# Fitting an antibody to a carrier domain

How can an antibody grip a surface where acidic and basic side chains lie among small nonpolar patches and exposed backbone? That is the problem posed by this largely helical site on a carrier domain-containing protein from the Microgenomates group.

Target: MDRQDILKTIQTVCSETIGIDPKEITPHADLRDDLGLSLPDIANILTNLQAPLHLVIPKEQVKSLLVDMVTVEDIITFVEDELVMS

Starting antibody Fv: VH: EVKLEESGGGLVQPGGSMKLSCVASRFDAVFVIWNWVRQSPEKGLEWVAQILDELFDYATHYAESVKGRFTISRDDSKSSVYLQMNNLRAEDTGIYYCTGGNMVNWGQGTLVTVSA VL: DIVMTQAAPSVPVTPGESVSISCRSSKSLVNSRGQNLLYWFLQRPGQSPQLLIYRASYRASGVPDRFSGSGSGTAFTLRISRVEAEDVGVYYCMQDLELPYTFGAGTKLELK

All structures and outcomes here are computed, and none has been confirmed by experiment. Numbering is sequential along each chain. Each mutant is compared with the parent, the best design so far, and its replacements carry forward only where stated.

## The heavy-chain and light-chain contact surfaces

What follows from changing heavy-chain Gly101 to Ala?

Result: Predicted affinity is essentially unchanged. Like glycine, alanine in this CDR-H3 position only grazes the target near Thr17 and Ile18. Heavy-chain Asn102 trades its hydrogen bond with target Asp41 for one to the Ile18 backbone.

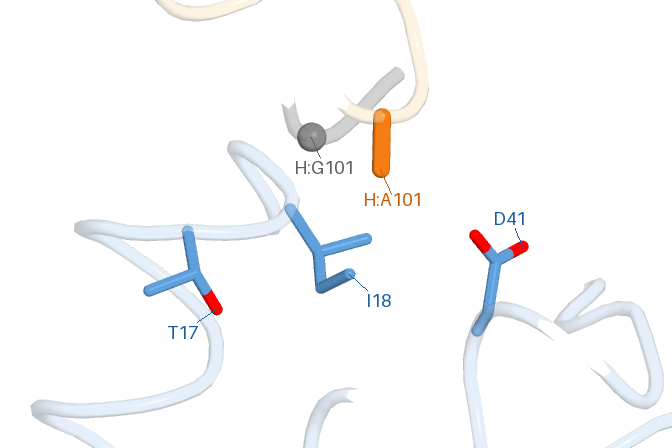
Heavy-chain Gly101 (gray) to Ala (orange), with target Thr17, Ile18 and Asp41 in blue. These views use one predicted model apiece and draw its polar contacts as dashes; a bond that most other predictions lack is treated as absent in the text.

How do light-chain Arg33 to Tyr and Tyr54 to Trp fare together?

Result: The mutant comes out far behind in the prediction. Tyr33 still rests against target Arg32, and the framework tryptophan extends its contact from target Ile20 to Gly36 and Leu37. These contacts do not explain the loss.

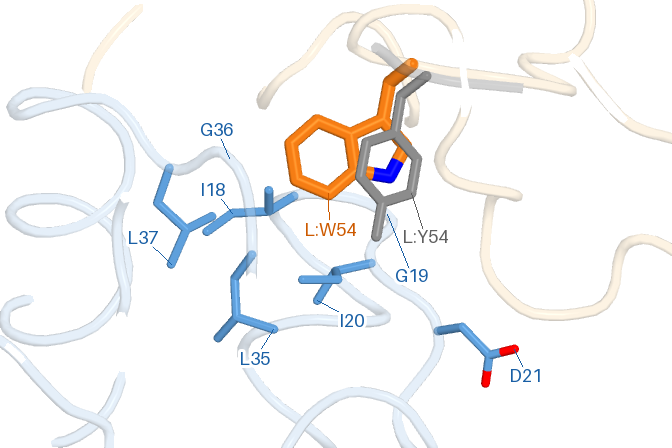
Light-chain Tyr54 to Trp, with target Ile20, Gly36 and Leu37.

What if heavy-chain Val32 to Tyr accompanies light-chain Tyr54 to Trp?

Result: The calculation strongly disfavors the pair and finds no reliable binding arrangement. Valine fits against target Pro40, Ala43 and Asn44, where a ring may be too bulky, but the tryptophan could also be responsible.

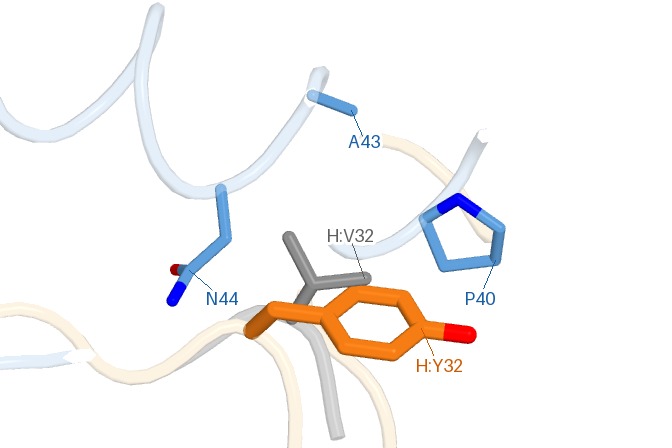
Heavy-chain Val32 to Tyr, with target Pro40, Ala43 and Asn44.

What comes of heavy-chain Asp28 to Gln with light-chain Arg55 to Ala?

Result: Predicted affinity falls. Alanine gives up arginine's salt bridge to target Asp41 and its hydrogen bond to the Gly36 backbone, a plausible cost. Heavy-chain position 28 loses only glancing contacts, but its loop's other contacts shift, so neither replacement can be singled out.

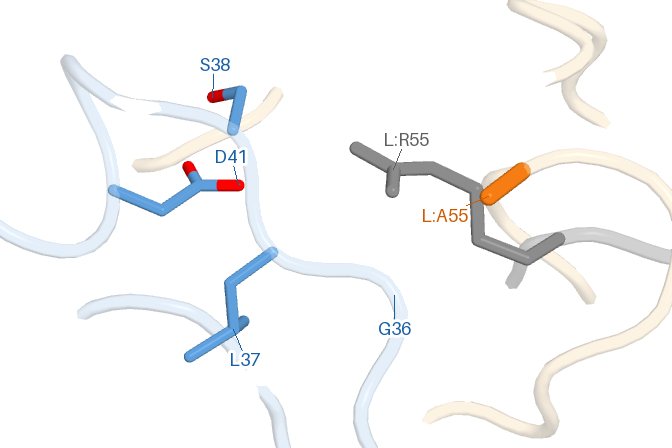
Light-chain Arg55 to Ala, with target Gly36 and Asp41.

How does the model treat heavy-chain Asn102 to Asp plus light-chain Ala60 to Gln?

Result: The pair is predicted to be severely damaging, and no dependable complex emerges. In the parent, Asn102 hydrogen-bonds to target Asp41, which an aspartate might repel, while Ala60 only brushes target Gly19.

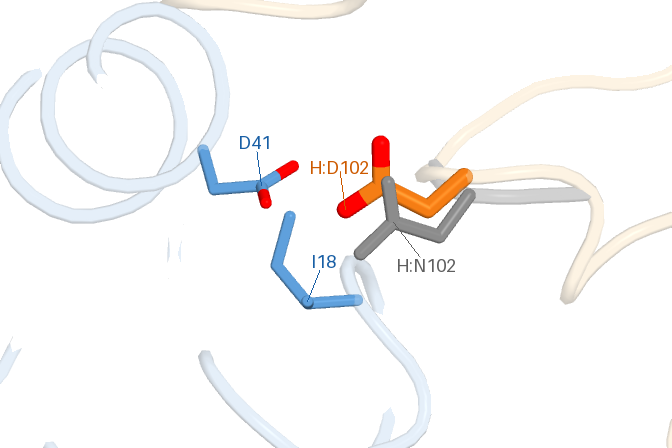
Heavy-chain Asn102 to Asp, overlaid on the parent's pose, with target Ile18 and Asp41.

What about heavy-chain Asp28 to Gly with light-chain Ala60 to His?

Result: The pair is predicted to be tolerated, without gain. Asp28 has little contact to lose. Histidine hydrogen-bonds to the backbone of target Gly19, but light-chain Ser61 loses its own bond there, so the effects may cancel.

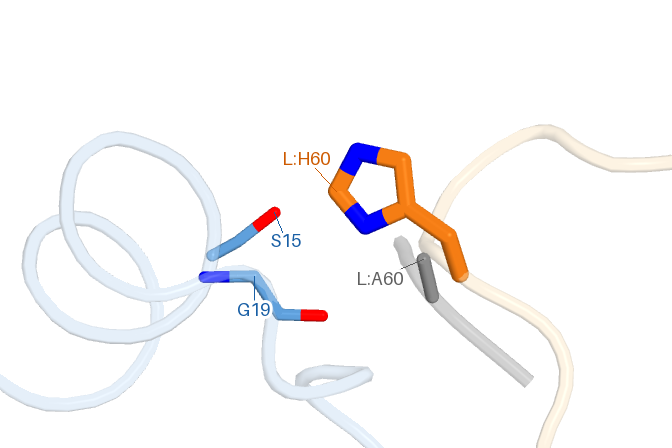
Light-chain Ala60 to His, with target Ser15 and Gly19.

## CDR-L1 and CDR-H1

What does light-chain Arg33 to Lys do?

Result: The mutant is less likely to bind, by the model. Arginine lies against target Arg32 despite their like charges, whereas lysine makes no lasting contact. Flat guanidinium groups can stack, which suggests that shape matters here beyond charge.

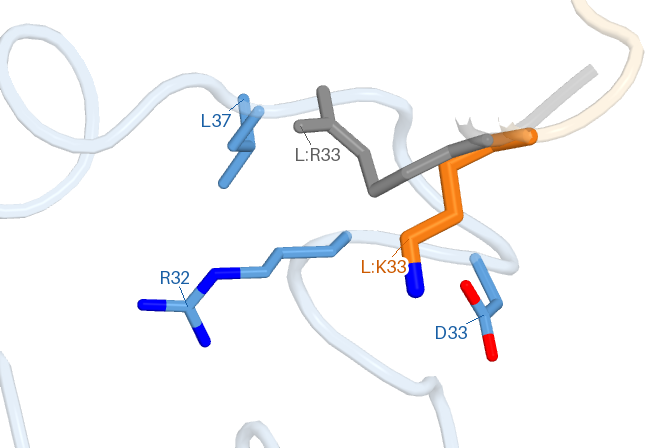
Light-chain Arg33 to Lys, with target Arg32, Asp33 and Leu37.

Where do heavy-chain Asp28 to Asn and Ile33 to Phe leave the design?

Result: Predicted affinity falls sharply. Asn28 stays peripheral. Phe33 keeps isoleucine's contact with target Pro40, but neighboring heavy-chain Val32 loses its own. The ring may crowd this spot, although the pair does not isolate it.

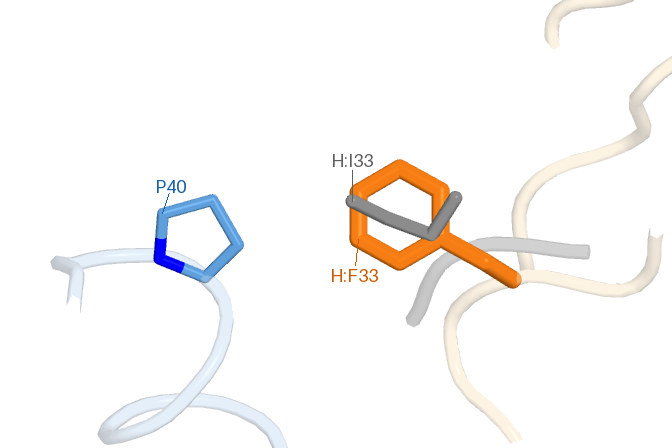
Heavy-chain Ile33 to Phe, with target Pro40.

What is the effect of light-chain Gln35 to Phe?

Result: Predicted affinity rises, and this mutant becomes the parent. Glutamine's hydrogen bond to the backbone of target Arg32 gives way to a ring lying across target Asp33, Leu35 and Gly36. Covering this surface is probably worth more than a hydrogen bond for which water competes.

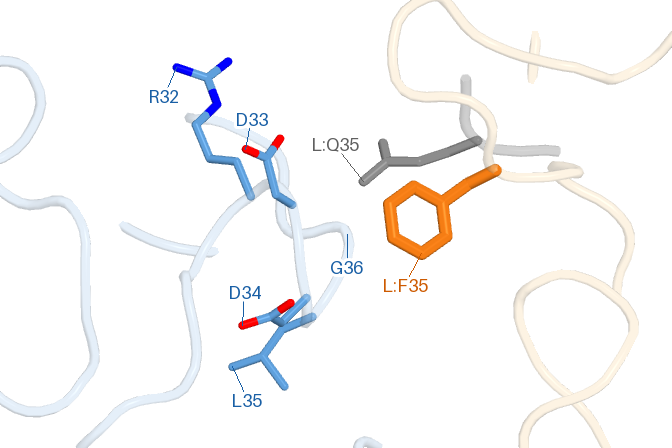
Light-chain Gln35 to Phe, with target Arg32 through Gly36.

## The heavy-chain loops and CDR-L2

How does heavy-chain Val104 to Phe combine with light-chain Arg55 to Tyr?

Result: The pair is favored by the calculation, and both replacements carry forward. Phe104 keeps valine's contacts with target Ile18 and Gly19 and also reaches Glu16. Tyr55 gives up the salt bridge to target Asp41 but, unlike alanine, preserves the packing and backbone hydrogen bond at Gly36. Broader aromatic coverage may explain the gain, though the credit cannot be divided.

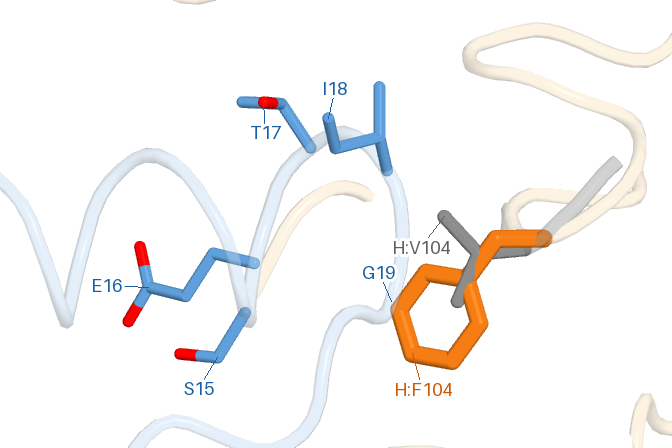
Heavy-chain Val104 to Phe, with target Glu16, Ile18 and Gly19.

What happens with heavy-chain Asp53 to Pro in CDR-H2?

Result: The mutant comes out about level in the prediction. Neither residue touches the target consistently. Elsewhere, heavy-chain Asp28 takes over from Val30 at target Thr47 and Asn48, and heavy-chain Phe31 moves from target Thr17 to Ala43, apparently an even exchange.

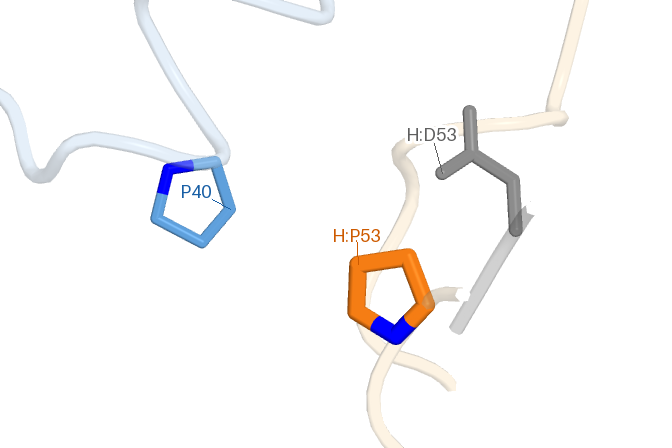
Heavy-chain Asp53 to Pro, with target Pro40.

What follows from heavy-chain Phe31 to Tyr and light-chain Tyr58 to Gly?

Result: The calculation disfavors this mutant. Tyr31 only skims target Thr17, where phenylalanine sits closely, and glycine removes the ring that meets target Glu24. Either loss could contribute.

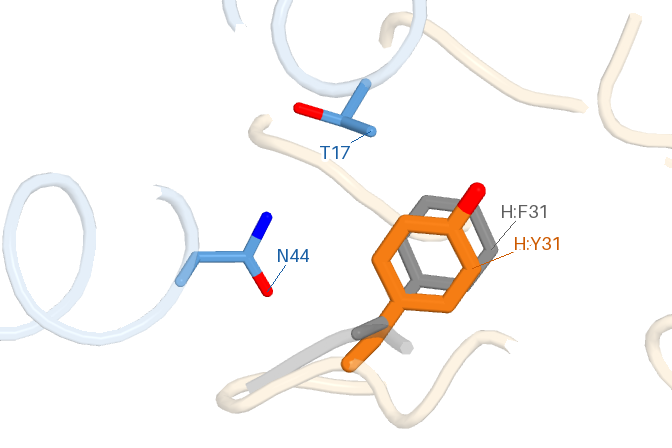
Heavy-chain Phe31 to Tyr, with target Thr17 and Asn44.

How do heavy-chain Val30 to Glu and Phe104 to Gly fare?

Result: The mutant is far less likely to bind, by the model. Glu30 forms a salt bridge with target Lys59 in place of valine's contacts with Thr47 and Asn48, while Gly104 keeps only a faint touch on target Ile18. The new charge pair seemingly cannot repay the lost packing.

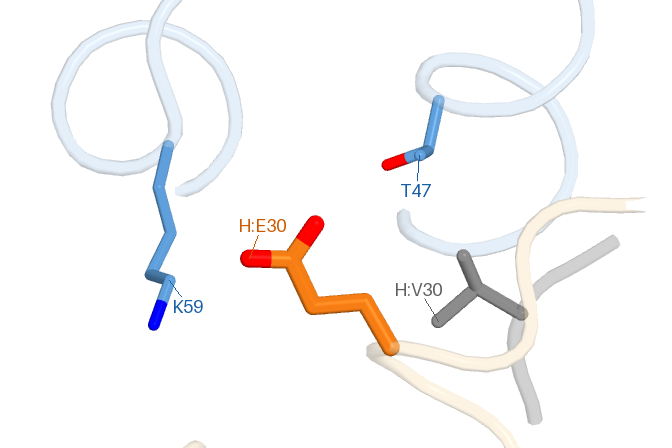
Heavy-chain Val30 to Glu, with the parent overlaid on the new pose beside target Thr47 and Lys59.

What if heavy-chain Asp53 to Pro comes with Phe56 to Tyr?

Result: The pair is predicted to be advantageous, and the mutant becomes the parent. Pro53 grazes target Pro40, and CDR-H1 contacts shift much as with proline alone. Since that single replacement is neutral, tyrosine appears to make the difference, at least alongside proline. The contacts do not show why: Tyr56 keeps target Pro40 but loses Leu39 and Ala43.

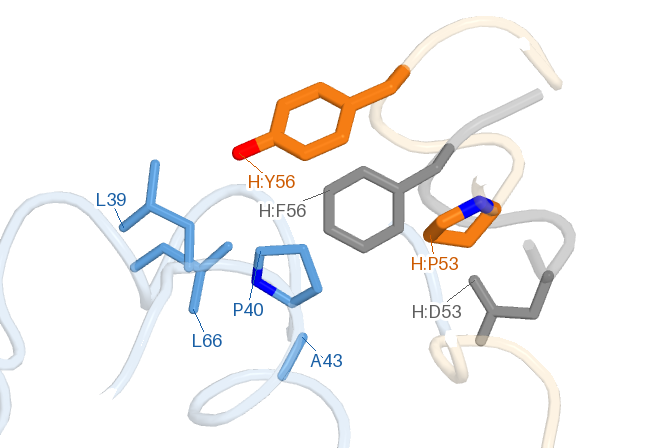
Heavy-chain Phe56 to Tyr and Asp53 to Pro, with target Leu39, Pro40, Ala43 and Leu66.

## Around the target's polar side chains

What does light-chain Tyr58 to Lys change?

Result: Predicted affinity holds about steady. A salt bridge to target Glu24 replaces ring packing against the same residue, and the two seem comparable in value.

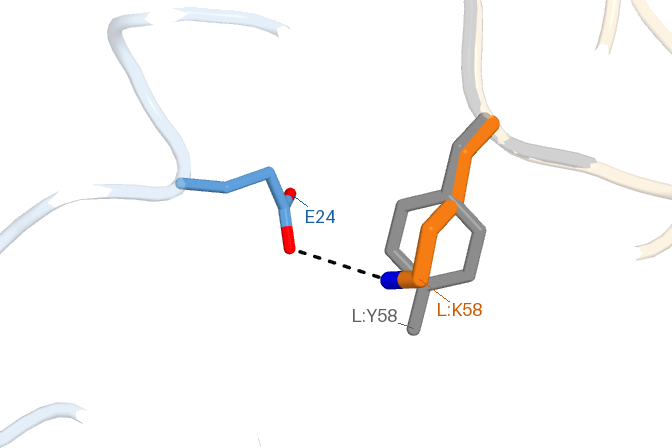
Light-chain Tyr58 to Lys, with target Glu24.

What comes of heavy-chain Asp28 to Asn with Trp34 to Arg?

Result: The mutant falls far behind in the prediction and cannot be placed reliably on the target. In the parent, Asp28 meets target Thr47 and Asn48, while Trp34 has no stable target contact. The tryptophan may support its loop from within the antibody, a role poorly suited to a charged residue.

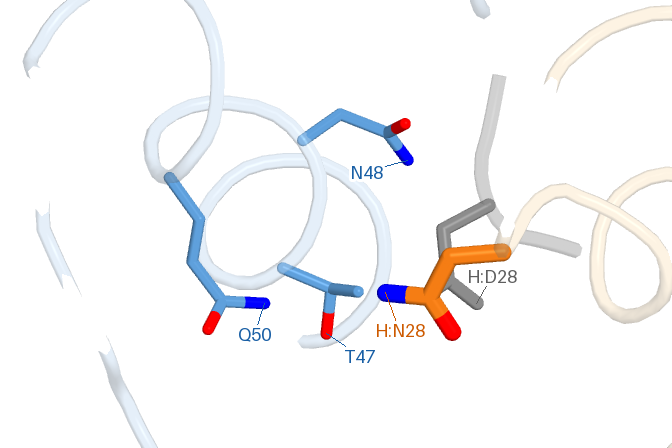
Heavy-chain Asp28 to Asn, overlaid on the parent's pose, with target Thr47, Asn48 and Gln50.

How does heavy-chain Asn102 to Asp behave alone?

Result: Predicted affinity falls steeply. An amide that hydrogen-bonds to target Asp41 becomes a carboxylate facing another carboxylate. The lost bond and added repulsion are the likely causes, and could also account for the earlier pair containing this replacement.

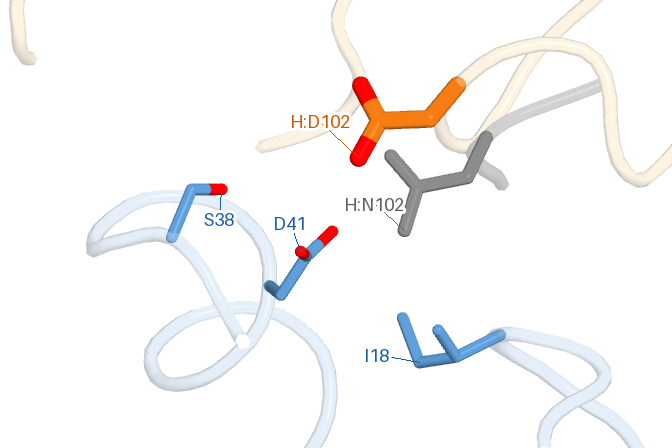
Heavy-chain Asn102 to Asp, with target Ile18, Ser38 and Asp41.

How does heavy-chain Asp28 to Asn behave alone?

Result: It is predicted to be tolerated, and the parent stands. Both residues rest on target Thr47 and bond to Asn48 through their own backbone, which needs no particular charge. This points to heavy-chain Phe33 and Arg34 as the liabilities in the earlier pairs, though Phe33 is tested on a different parent.

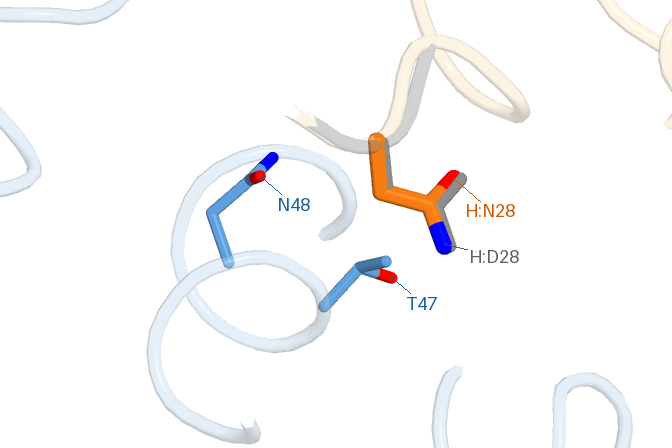
Heavy-chain Asp28 to Asn, with target Thr47 and Asn48.

## The whole interface

Best design overall: VH: EVKLEESGGGLVQPGGSMKLSCVASRFDAVFVIWNWVRQSPEKGLEWVAQILPELYDYATHYAESVKGRFTISRDDSKSSVYLQMNNLRAEDTGIYYCTGGNMFNWGQGTLVTVSA VL: DIVMTQAAPSVPVTPGESVSISCRSSKSLVNSRGFNLLYWFLQRPGQSPQLLIYYASYRASGVPDRFSGSGSGTAFTLRISRVEAEDVGVYYCMQDLELPYTFGAGTKLELK

It carries heavy-chain Asp53 to Pro, Phe56 to Tyr and Val104 to Phe, with light-chain Gln35 to Phe and Arg55 to Tyr. It comes out far ahead of the start in the prediction, with a confidently modelled interface.

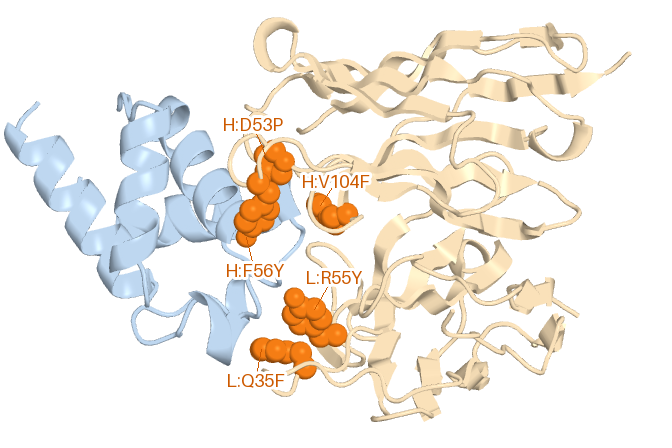
The final complex, with the target pale blue, the binder pale orange and side chains that differ from the start as orange spheres.

The predictions favor aromatic rings around the target's two contacted glycines: light-chain Phe35 and Tyr55 at Gly36, and heavy-chain Phe104 at Gly19. Of these, only Phe35 shows its benefit in isolation. They also favor a neutral hydrogen-bond donor, heavy-chain Asn102, opposite target Asp41, and arginine over lysine at light-chain position 33.

Heavy-chain Ile33, Leu55 and Tyr56 supply nonpolar surface around target Pro40. Heavy-chain Phe31 spans the helices bearing target Ala43 and Val62, and heavy-chain Glu54 pairs with target Lys59 and Lys63. Heavy-chain position 28 accepts Asp or Asn, and light-chain position 58 accepts Tyr or Lys.

The predictions argue most clearly against an acid at heavy-chain position 102. Paired replacements also caution against larger rings at heavy-chain positions 32 and 33 or light-chain position 54, against a charge in place of heavy-chain Trp34, and against cutting back the side chains at heavy-chain position 104 or light-chain positions 55 and 58.